# Fitting an antibody to a plant lectin domain

The surface this binder covers is mostly loops, where acidic and basic side chains mix with hydrophobic ones. It belongs to the bulb-type lectin domain of At1g11410, a G-type lectin S-receptor-like serine/threonine-protein kinase from Arabidopsis thaliana.

Target: DNTILRSQSLKDGDVIYSEGKRFAFGFFSLGNSKLRYVGIWYAQVSEQTIVWVANRDHPINDTSGLIKFSTRGNLCVYASGNGTEPIWSTDVIDMIQEPALVAKLSDLGNLVLLDPVTGKSFWESF

Starting antibody Fv: VH: QVQLVQSGAEVKKPGASVKVSCKASGYTFTDGPINWVRQAPGQGLEWMGEIRAYDGFTYYDEKFQGRVTMTRDTSISTAYMELSRLRSDDTAVYYCARLGFPRENNEDYWGQGTTVTVSS VL: DIQMTQSPSFLSASVGDRVTITCRASQSVKKYLAWYQQKPEKAPKRLIYKASTLQSGVPSRFSGSGSGTEFTLTISSLQPEDFATYYCQQYQYDPLTFGQGTKLEIK

Backbone model:
């Protein structure tokens, strides 16, 4: 599945694939490190090929991380499932009441935060 | 016109539970979340949590986690807040609120408030 | 949780005065700050969102400013109907949090 819905969360180990399965989104470690990042990688090659990283400056030091939408409608990365302050956020929603957005991973390796009713993009990873 | 109408005042003993209702009218109920805010006598506003009307997802302030349950019934456009294991310091006015309308505006609408008194 | 601290907690002023209420967040909330007015026995009503944007129907004597951690609500010429309690509220992070309030009374 290439889409993250408002009601869903991704734990460490969960992976979203683009429609053609060329790209993946989820948690990963660089090389032999135990540090965890959230980002996009090219899924059809054996060599680790990372194309985008969300929490570049704030890696998670265990597998407790969570990806989900905030109540404000931003896609967020949390260091723990019990945390209330994200370590990374798309940070594009400025209404108190959120539009009902989804996150979709394209076959171009772009993660897009969009309104599924209108198709309007609110944020893109590129 | 947008309205939020809450259930009437409640008097409870410590250890009991209370369930407050909030009936919405004048807009599409599933078009955004209902927030719950309380205010103890002479005190400030305290956000308790919210429920997204379209899918029922809830988020609670940590201080109420384990004691609060928010639900809704979309067939009658009504949100509910239940607080269990009541203590005397839960005595407050409880408000439901809409804080805006997605894709339209940021107008807020509040229920009239429900007084809950917890006493022995 | 983001703690919101208002100052002053209590303010006494006369009709016609210029009053300023400040709100400090424990970490940056960018512009995602609202101001509410509450009169006795009534539900709150939002005056300002996104730090400086007035709600429809709010008189122009109300203004908001700031970003990050420091925010200000200003009433340029106080009117009798402005005597109320004022709350700031951040909406950048869950949970939403209110300041403790500033009670504005007539001198």
């Amino acid at each position: 599945d290439n889409t993250i819905l408002r009601s869903q969360s991704l734990k460490d180990g969960d992976v979203i694939y683009s429609e053609g399965k060329r790209f993946a989104f989820g948690f990963f470690s660089l090389g032999n490190s135990k540090l965890r990042y959230v980002g996009i990688w090219y899924a059809q090659v054996s060599e680790q090929t990372i194309v985008w990283v969300a929490n570049r400056d704030h890696p998670i030091n265990d597998t407790s991380g969570l990806i989900k939408f905030s109540t404000r409608g931003n896609l967020c990365v949390y260091a723990s499932g019990n945390g209330t302050e994200p370590i990374w956020s798309t940070d594009v929603i400025d209404m108190i009441q959120e539009p009902a957005l989804v996150a979709k991973l394209s076959d171009l390796g772009n993660l897009v935060l969009l309104d599924p009713v209108t198709g309007k993009s609110f944020w893109e990873s590129f | 016109q947008v309205q939020l109408v809450q259930s009437g005042a409640e008097v409870k003993k410590p250890g009991a539970s209370v369930k407050v209702s909030c009936k919405a009218s004048g807009y599409t109920f599933t078009d955004g979340p209902i927030n719950w805010v309380r205010q103890a006598p002479g005190q400030g506003l305290e956000w308790m949590g919210e429920i997204r009307a379209y899918d029922g997802f809830t988020y609670y302030d940590e201080k109420f986690q384990g004691r609060v349950t928010m639900t809704r019934d979309t067939s009658i456009s009504t949100a509910y807040m239940e607080l269990s294991r009541l203590r005397s310091d839960d005595t407050a006015v409880y408000y439901c609120a809409r804080l805006g309308f997605p894709r339209e505006n940021n107008e807020d609408y509040w229920g009239q408030g429900t007084t809950v008194t917890v006493s022995s | 949780d983001i703690q919101m601290t208002q100052s002053p907690s209590f303010l006494s002023a006369s009709v016609g005065d210029r009053v300023t209420i400040t709100c400090r967040a424990s970490q940056s909330v960018k512009k995602y700050l609202a101001w509410y007015q509450q009169k006795p026995e009534k539900a709150p009503k939002r005056l300002i969102y996104k730090a400086s944007t007035l709600q429809s129907g709010v008189p122009s004597r109300f203004s908001g400013s700031g970003s990050g951690t420091e925010f200000t609500l200003t009433i340029s010429s106080l009117q009798p109907e402005d005597f109320a309690t004022y709350y700031c509220q951040q909406y950048q992070y869950d949970p939403l949090t209110f300041g403790q309030g500033t009670k504005l009374e007539i001198k």

Every structure and binding verdict here comes from computation rather than experiment. Binder residues are marked HC (heavy chain) or LC (light chain) and numbered sequentially along each chain. Each mutant is made from the running best, initially the starting design, which cannot be placed reliably on the target.

## CDR-L3 and the heavy-chain loops

Does LC Y91L damage the interface?

Result: Yes, predicted binding suffers. Leucine removes an aromatic ring and hydroxyl from CDR-L3, but neither design docks convincingly, so contacts cannot explain the loss.

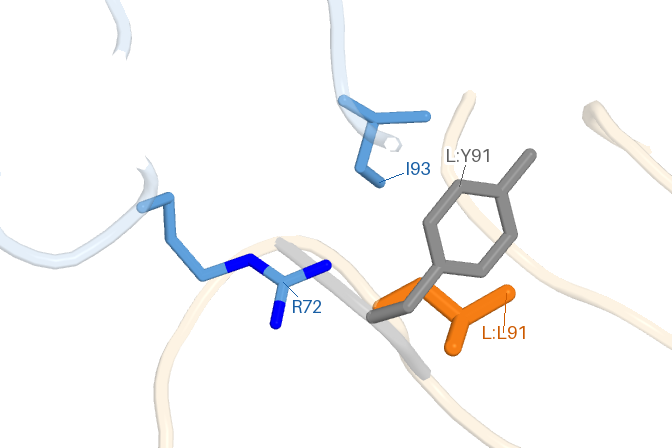
LC Y91L near target R72 and I93, with the old side chain overlaid in gray, the new one orange and target residues blue. In every panel, a dashed line is a polar contact in that particular model; the discussion ignores those that don't recur across predictions.

True or false: HC R52Q/L99F with LC Q92R binds less tightly than the running best.

Result: False; predicted binding is far tighter, and all three mutations are kept. A credible pose appears. HC Q52 in CDR-H2 rests against target A100, while HC F99 in CDR-H3 meets target I96 and forms a backbone hydrogen bond to target Q97. LC R92 only grazes target R72. The larger hydrophobic ring may suit the isoleucine, but this mutant cannot apportion credit.

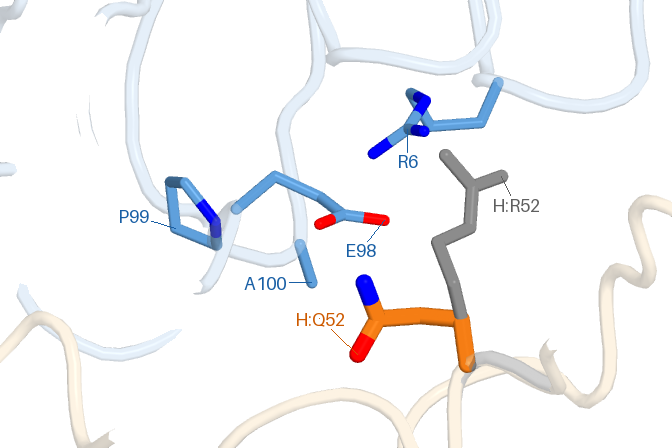
HC R52Q, overlaid near target R6, E98, P99 and A100.

## CDR-L2

True or false: relative to the running best, LC K50F would favor binding.

Result: False; the prediction is probably unfavorable. Lysine forms a salt bridge with target D94, whereas phenylalanine scarcely reaches it, and the pose shifts. An uncharged ring seems a poor partner for this carboxylate.

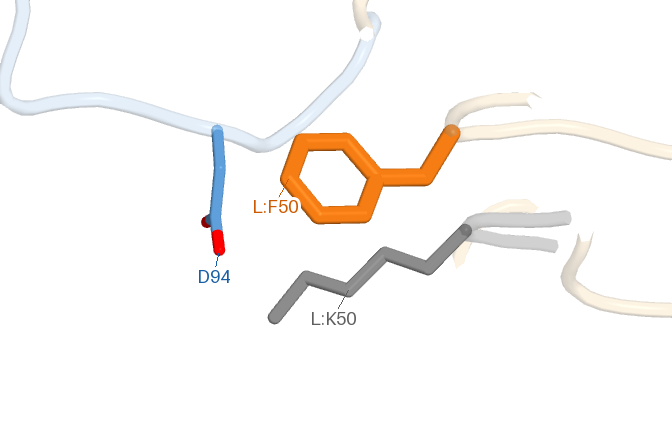
LC K50F beside target D94.

## CDR-H2 and CDR-H3

Is HC Y54N beneficial, detrimental or neutral?

Result: Detrimental, as modelled. The CDR-H2 tyrosine lies against target A100, P116 and V117, while asparagine only brushes target P99 and A100. The short polar amide presumably covers this nonpolar patch poorly.

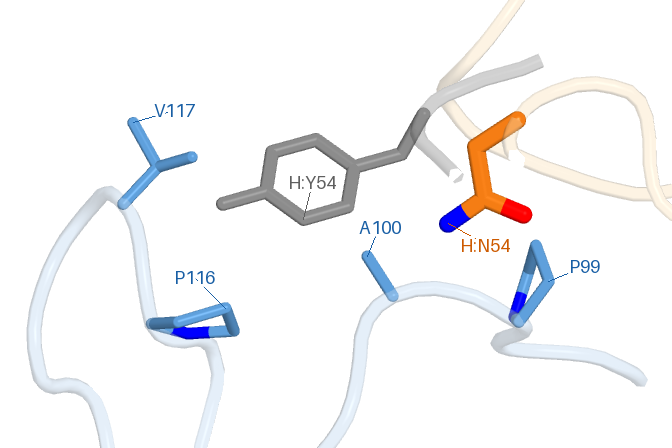
HC Y54N with target P99, A100, P116 and V117.

Would HC Y54L harm the interface?

Result: Yes, binding is expected to suffer. Leucine keeps none of the tyrosine's contacts. Together with the asparagine mutant, this suggests that the ring's reach and shape matter more than hydrophobicity alone.

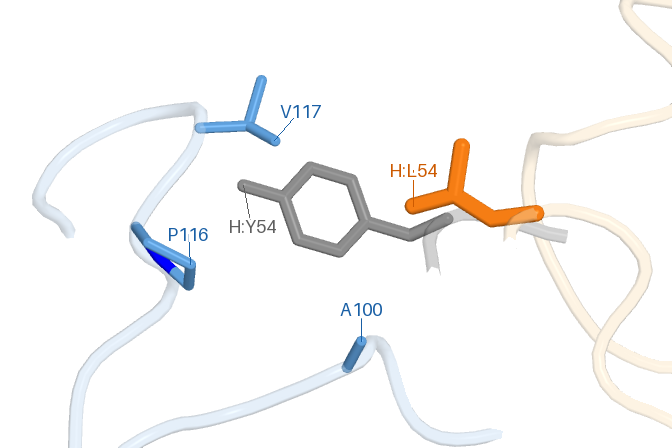
HC Y54L with target A100, P116 and V117.

True or false: HC F57D weakens binding.

Result: True, predicted binding is far weaker. The CDR-H2 phenylalanine sits against target S7, and with aspartate no reliable pose remains. A small charged group probably cannot replace that broad packing surface.

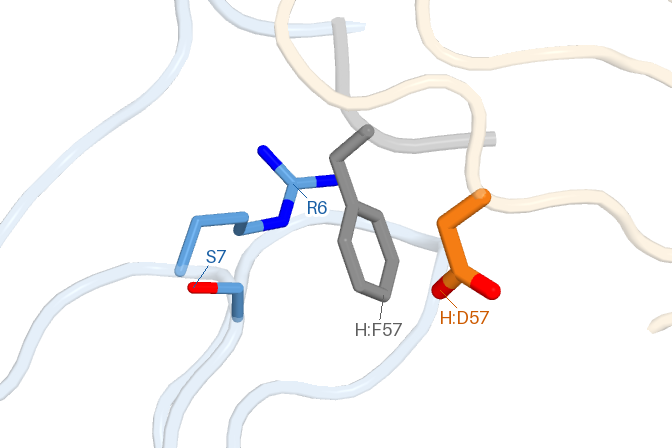
HC F57D near target R6 and S7.

True or false: the reversion HC F99L would favor binding.

Result: False; it probably lowers predicted binding. Leucine contacts target I96 and Q97, but the backbone hydrogen bond to the latter disappears. This tentatively credits phenylalanine with part of the earlier gain, perhaps through positioning CDR-H3.

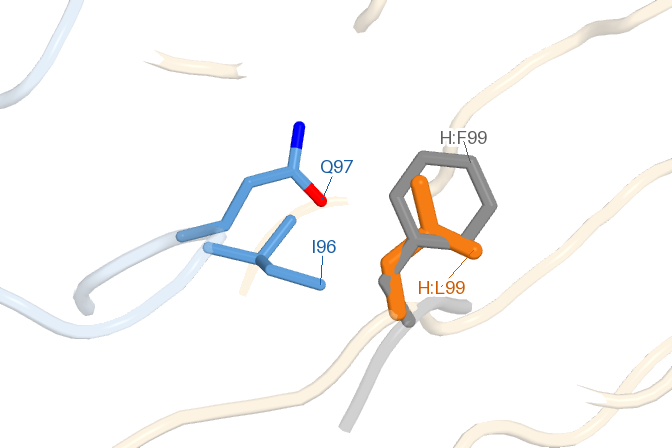
HC F99L beside target I96 and Q97.

## The light-chain loops and the heavy-chain rim

Which label fits LC D94Y: beneficial, detrimental or neutral?

Result: Neutral in the prediction, so it is not kept. The CDR-L3 aspartate hydrogen-bonds to target T71 and forms a salt bridge with target R72. Tyrosine instead leans on target T71 and I96 in a shifted pose, where new contacts may offset the lost polar ones.

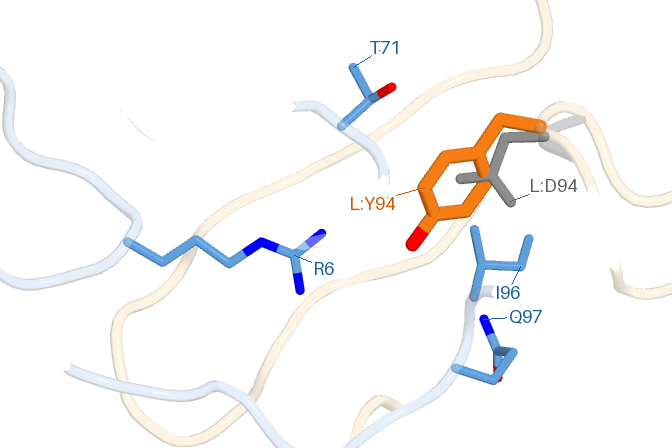
LC D94Y, overlaid near target R6, T71, I96 and Q97.

Does LC Y32K damage the interface?

Result: No, predicted binding holds, and the running best stays. The CDR-L1 tyrosine has no stable partner here, while lysine pairs with target D91 and hydrogen-bonds to the backbone of target I93. The cost of stripping water from these charges may cancel their benefit.

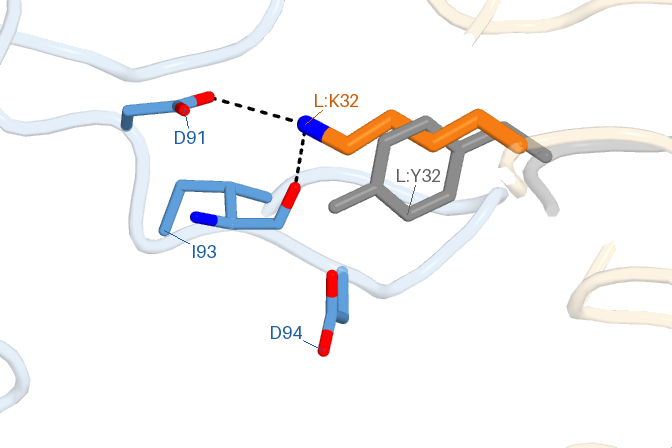
LC Y32K with target D91, I93 and D94.

True or false: HC Y54N with LC Y93F binds less tightly than the running best.

Result: False; computed binding is roughly equal, and the pair is not kept. HC N54 loses the tyrosine's packing. In CDR-L3, removing the hydroxyl trades a hydrogen bond to target E85 for contact with target P86. Since HC Y54N alone is unfavorable, ring-to-proline packing may compensate.

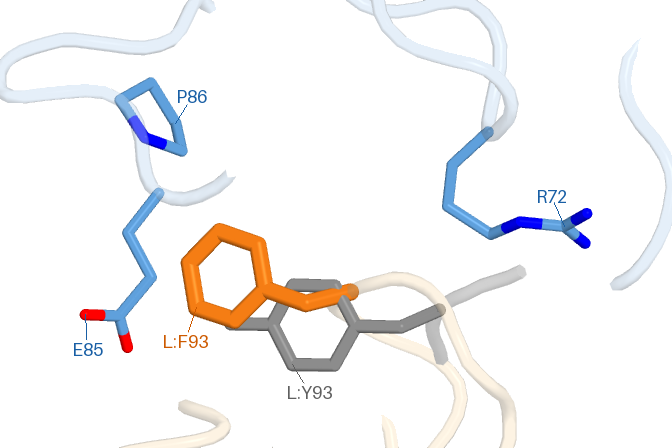
LC Y93F near target R72, E85 and P86.

True or false: HC E104K with LC Y93F would favor binding.

Result: True, predicted binding improves, and both mutations are carried forward. LC F93 again exchanges target E85 for P86. HC position 104 in CDR-H3 has no lasting contact with either side chain, although neighboring HC R103 gains target V117. The charge reversal might suit this acidic surface from a distance, but its contribution is not isolated.

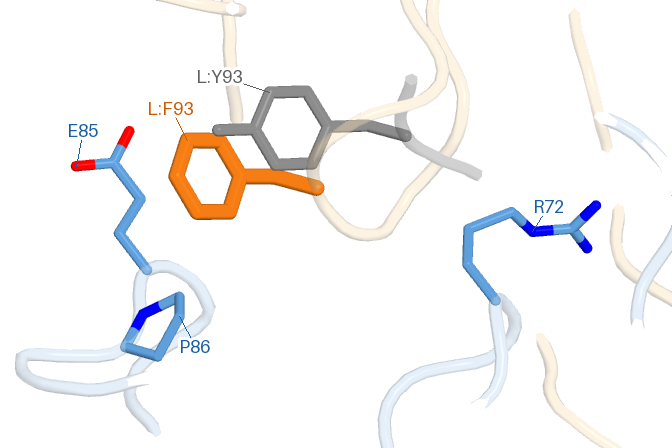
LC Y93F with target R72, E85 and P86.

## Around the target's M95–P99 loop

Choose one label for LC Y91I/D94Y: beneficial, detrimental or neutral.

Result: Strongly detrimental in the model, with no dependable pose. In the running best, LC Y91 covers target M95 and I96, and LC D94 hydrogen-bonds to the side chain and backbone of target T71. The earlier tolerance of LC D94Y casts suspicion on LC Y91I, though the background now differs.

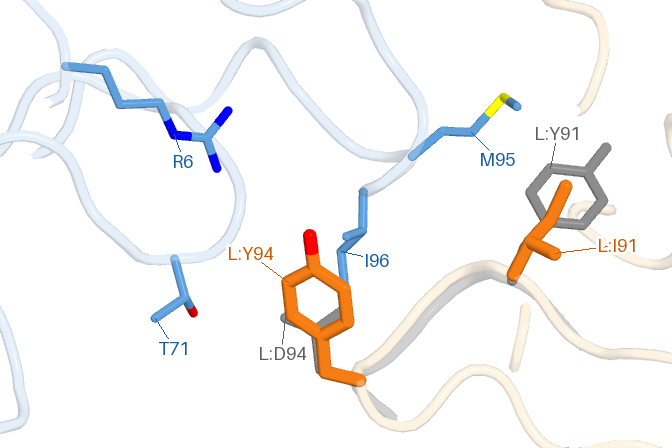
LC Y91I/D94Y, overlaid near target R6, T71, M95 and I96.

Would HC P102A harm the interface?

Result: Yes, predicted binding suffers greatly. This CDR-H3 proline nestles against target Q97, E98 and P99, while alanine merely skims target M95 as the pose moves. Proline likely supplies both a packing surface and a stiffened loop.

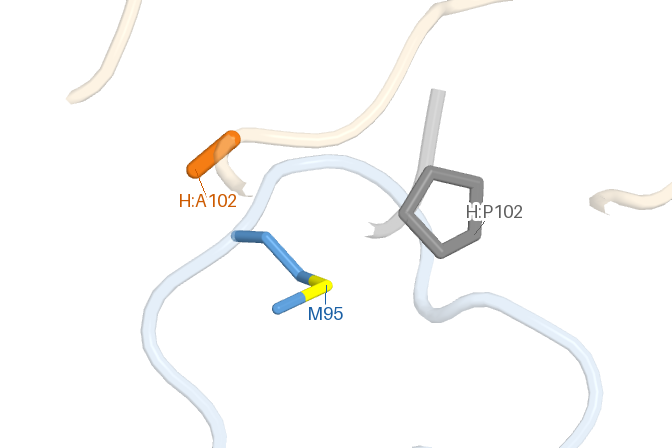
HC P102A, overlaid near target M95.

True or false: LC Y91L binds less tightly than the present running best.

Result: True, far less tightly by prediction, and the pose becomes uncertain. This single mutation isolates the tyrosine that lies on target M95 and I96. Branched aliphatic side chains apparently cannot stand in for its flat ring.

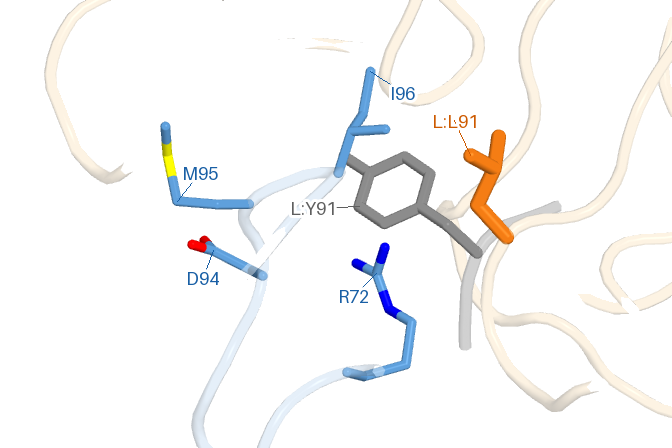
LC Y91L with target R72, D94, M95 and I96.

True or false: HC P33Y/Q52Y would favor binding.

Result: False; it strongly disfavors modelled binding. HC P33 in CDR-H1 has no stable contact, whereas tyrosine there hydrogen-bonds to target R6 and touches target Q97. HC position 52 moves from target R6 to P99 and A100. The pose shifts, and HC F57 and HC R103 lose contacts, so the added bulk may displace a better arrangement.

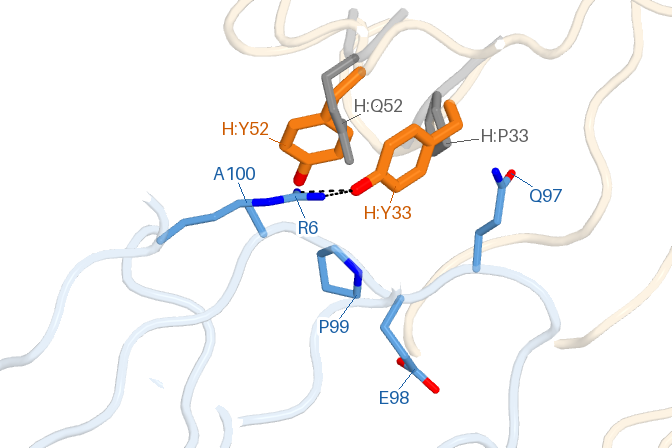
HC P33Y/Q52Y, overlaid near target R6 and Q97–A100.

## Around target D91

Is HC K104V with LC R92Q/F93Y beneficial, detrimental or neutral?

Result: Severely detrimental, as computed, leaving no trustworthy pose. In the running best, LC R92 forms a salt bridge with target D91, LC F93 meets target P86, and HC K104 has no consistent partner. Removing two positive charges plausibly hurts, but no single mutation can be blamed.

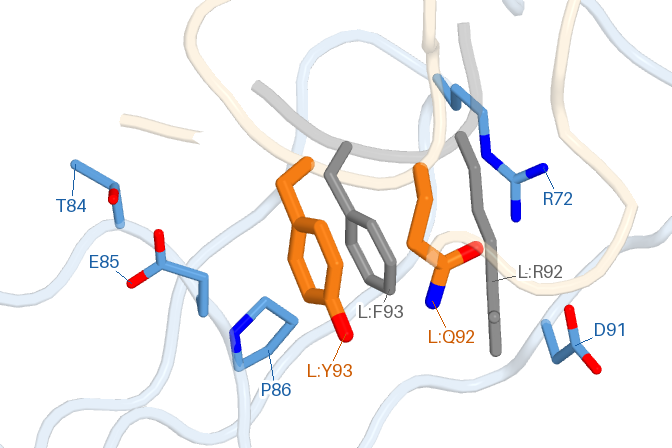
LC R92Q/F93Y with target R72, T84, E85, P86 and D91.

Does LC K30S damage the interface?

Result: Yes, predicted binding falls sharply. The CDR-L1 lysine lies along target D91 and pairs with its charge. Serine, short and neutral, makes no lasting contact, and LC Q27 and LC Y32 lose their existing hydrogen bonds. The lysine appears to anchor this loop.

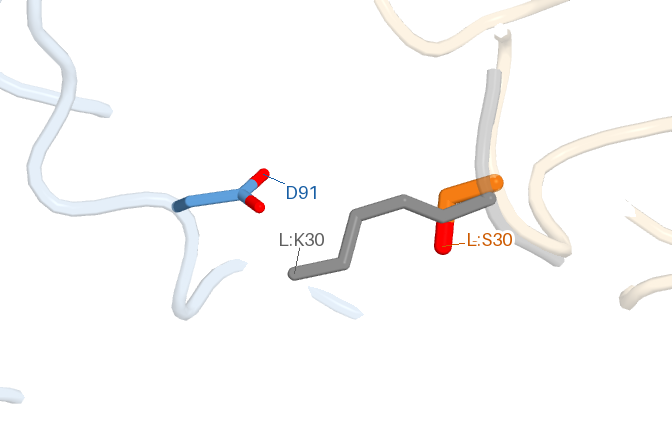
LC K30S beside target D91.

## The edge of CDR-H2

True or false: HC T58A weakens binding.

Result: False; predicted binding is tighter, and the mutation is kept. Neither threonine nor alanine steadily touches the target. Elsewhere, HC N106 replaces HC F99 against target I96, but the contacts do not explain the gain.

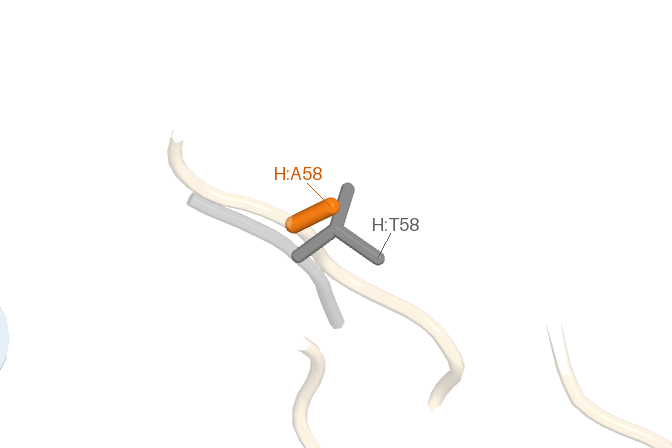
HC T58A, with no target residue close enough to draw.

True or false: HC D55N would favor binding.

Result: False; computed binding is about the same, and the running best stays. Both side chains only graze target S7, so the charge seems to matter little here.

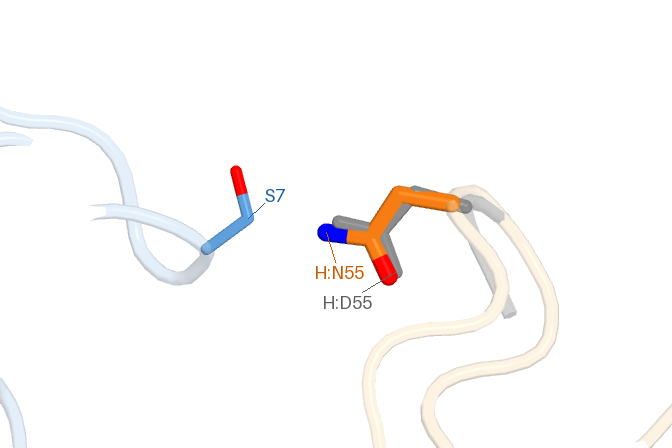
HC D55N near target S7.

## The whole interface

The best design carries HC R52Q/T58A/L99F/E104K and LC Q92R/Y93F. It is predicted to bind far better than the start, with moderate confidence in its modelled interface.

Final sequence: VH: QVQLVQSGAEVKKPGASVKVSCKASGYTFTDGPINWVRQAPGQGLEWMGEIQAYDGFAYYDEKFQGRVTMTRDTSISTAYMELSRLRSDDTAVYYCARFGFPRKNNEDYWGQGTTVTVSS VL: DIQMTQSPSFLSASVGDRVTITCRASQSVKKYLAWYQQKPEKAPKRLIYKASTLQSGVPSRFSGSGSGTEFTLTISSLQPEDFATYYCQQYRFDPLTFGQGTKLEIK

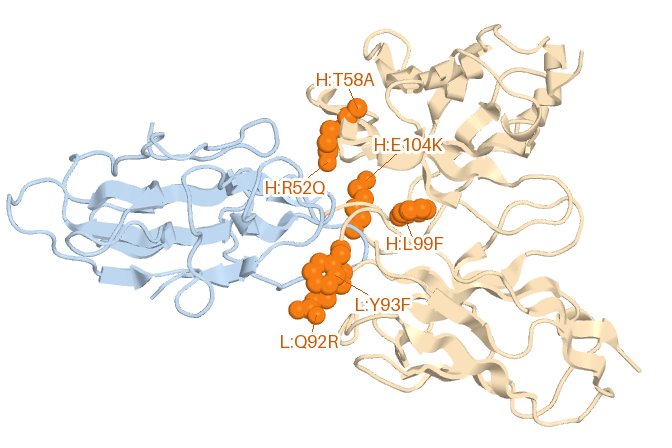
The final complex, with the target pale blue, the binder pale orange and mutated side chains as orange spheres.

The predictions favor rings on the target's packing surfaces: LC Y91 against target I96, HC P102 along target Q97–P99, and HC F57 against target S7. Tyrosine is also preferred at HC position 54 and, less certainly, phenylalanine at HC position 99, though neither holds a steady contact in the final model. LC F93 on target P86 appears helpful.

Around these, the predictions favor complementary charges. Long basic side chains face the target's acids, with LC K30 and LC R92 at target D91, LC K50 at target D94, and HC R103 at target D115. The evidence is strongest for LC K30. On the basic side, HC E50 pairs with target R6 and R72, though no mutant tests it.

The predictions disfavor shrinking the key rings, removing the lysines that meet aspartates, and enlarging HC positions 33 and 52 together. A new salt bridge or hydrogen bond does not by itself ensure better predicted binding.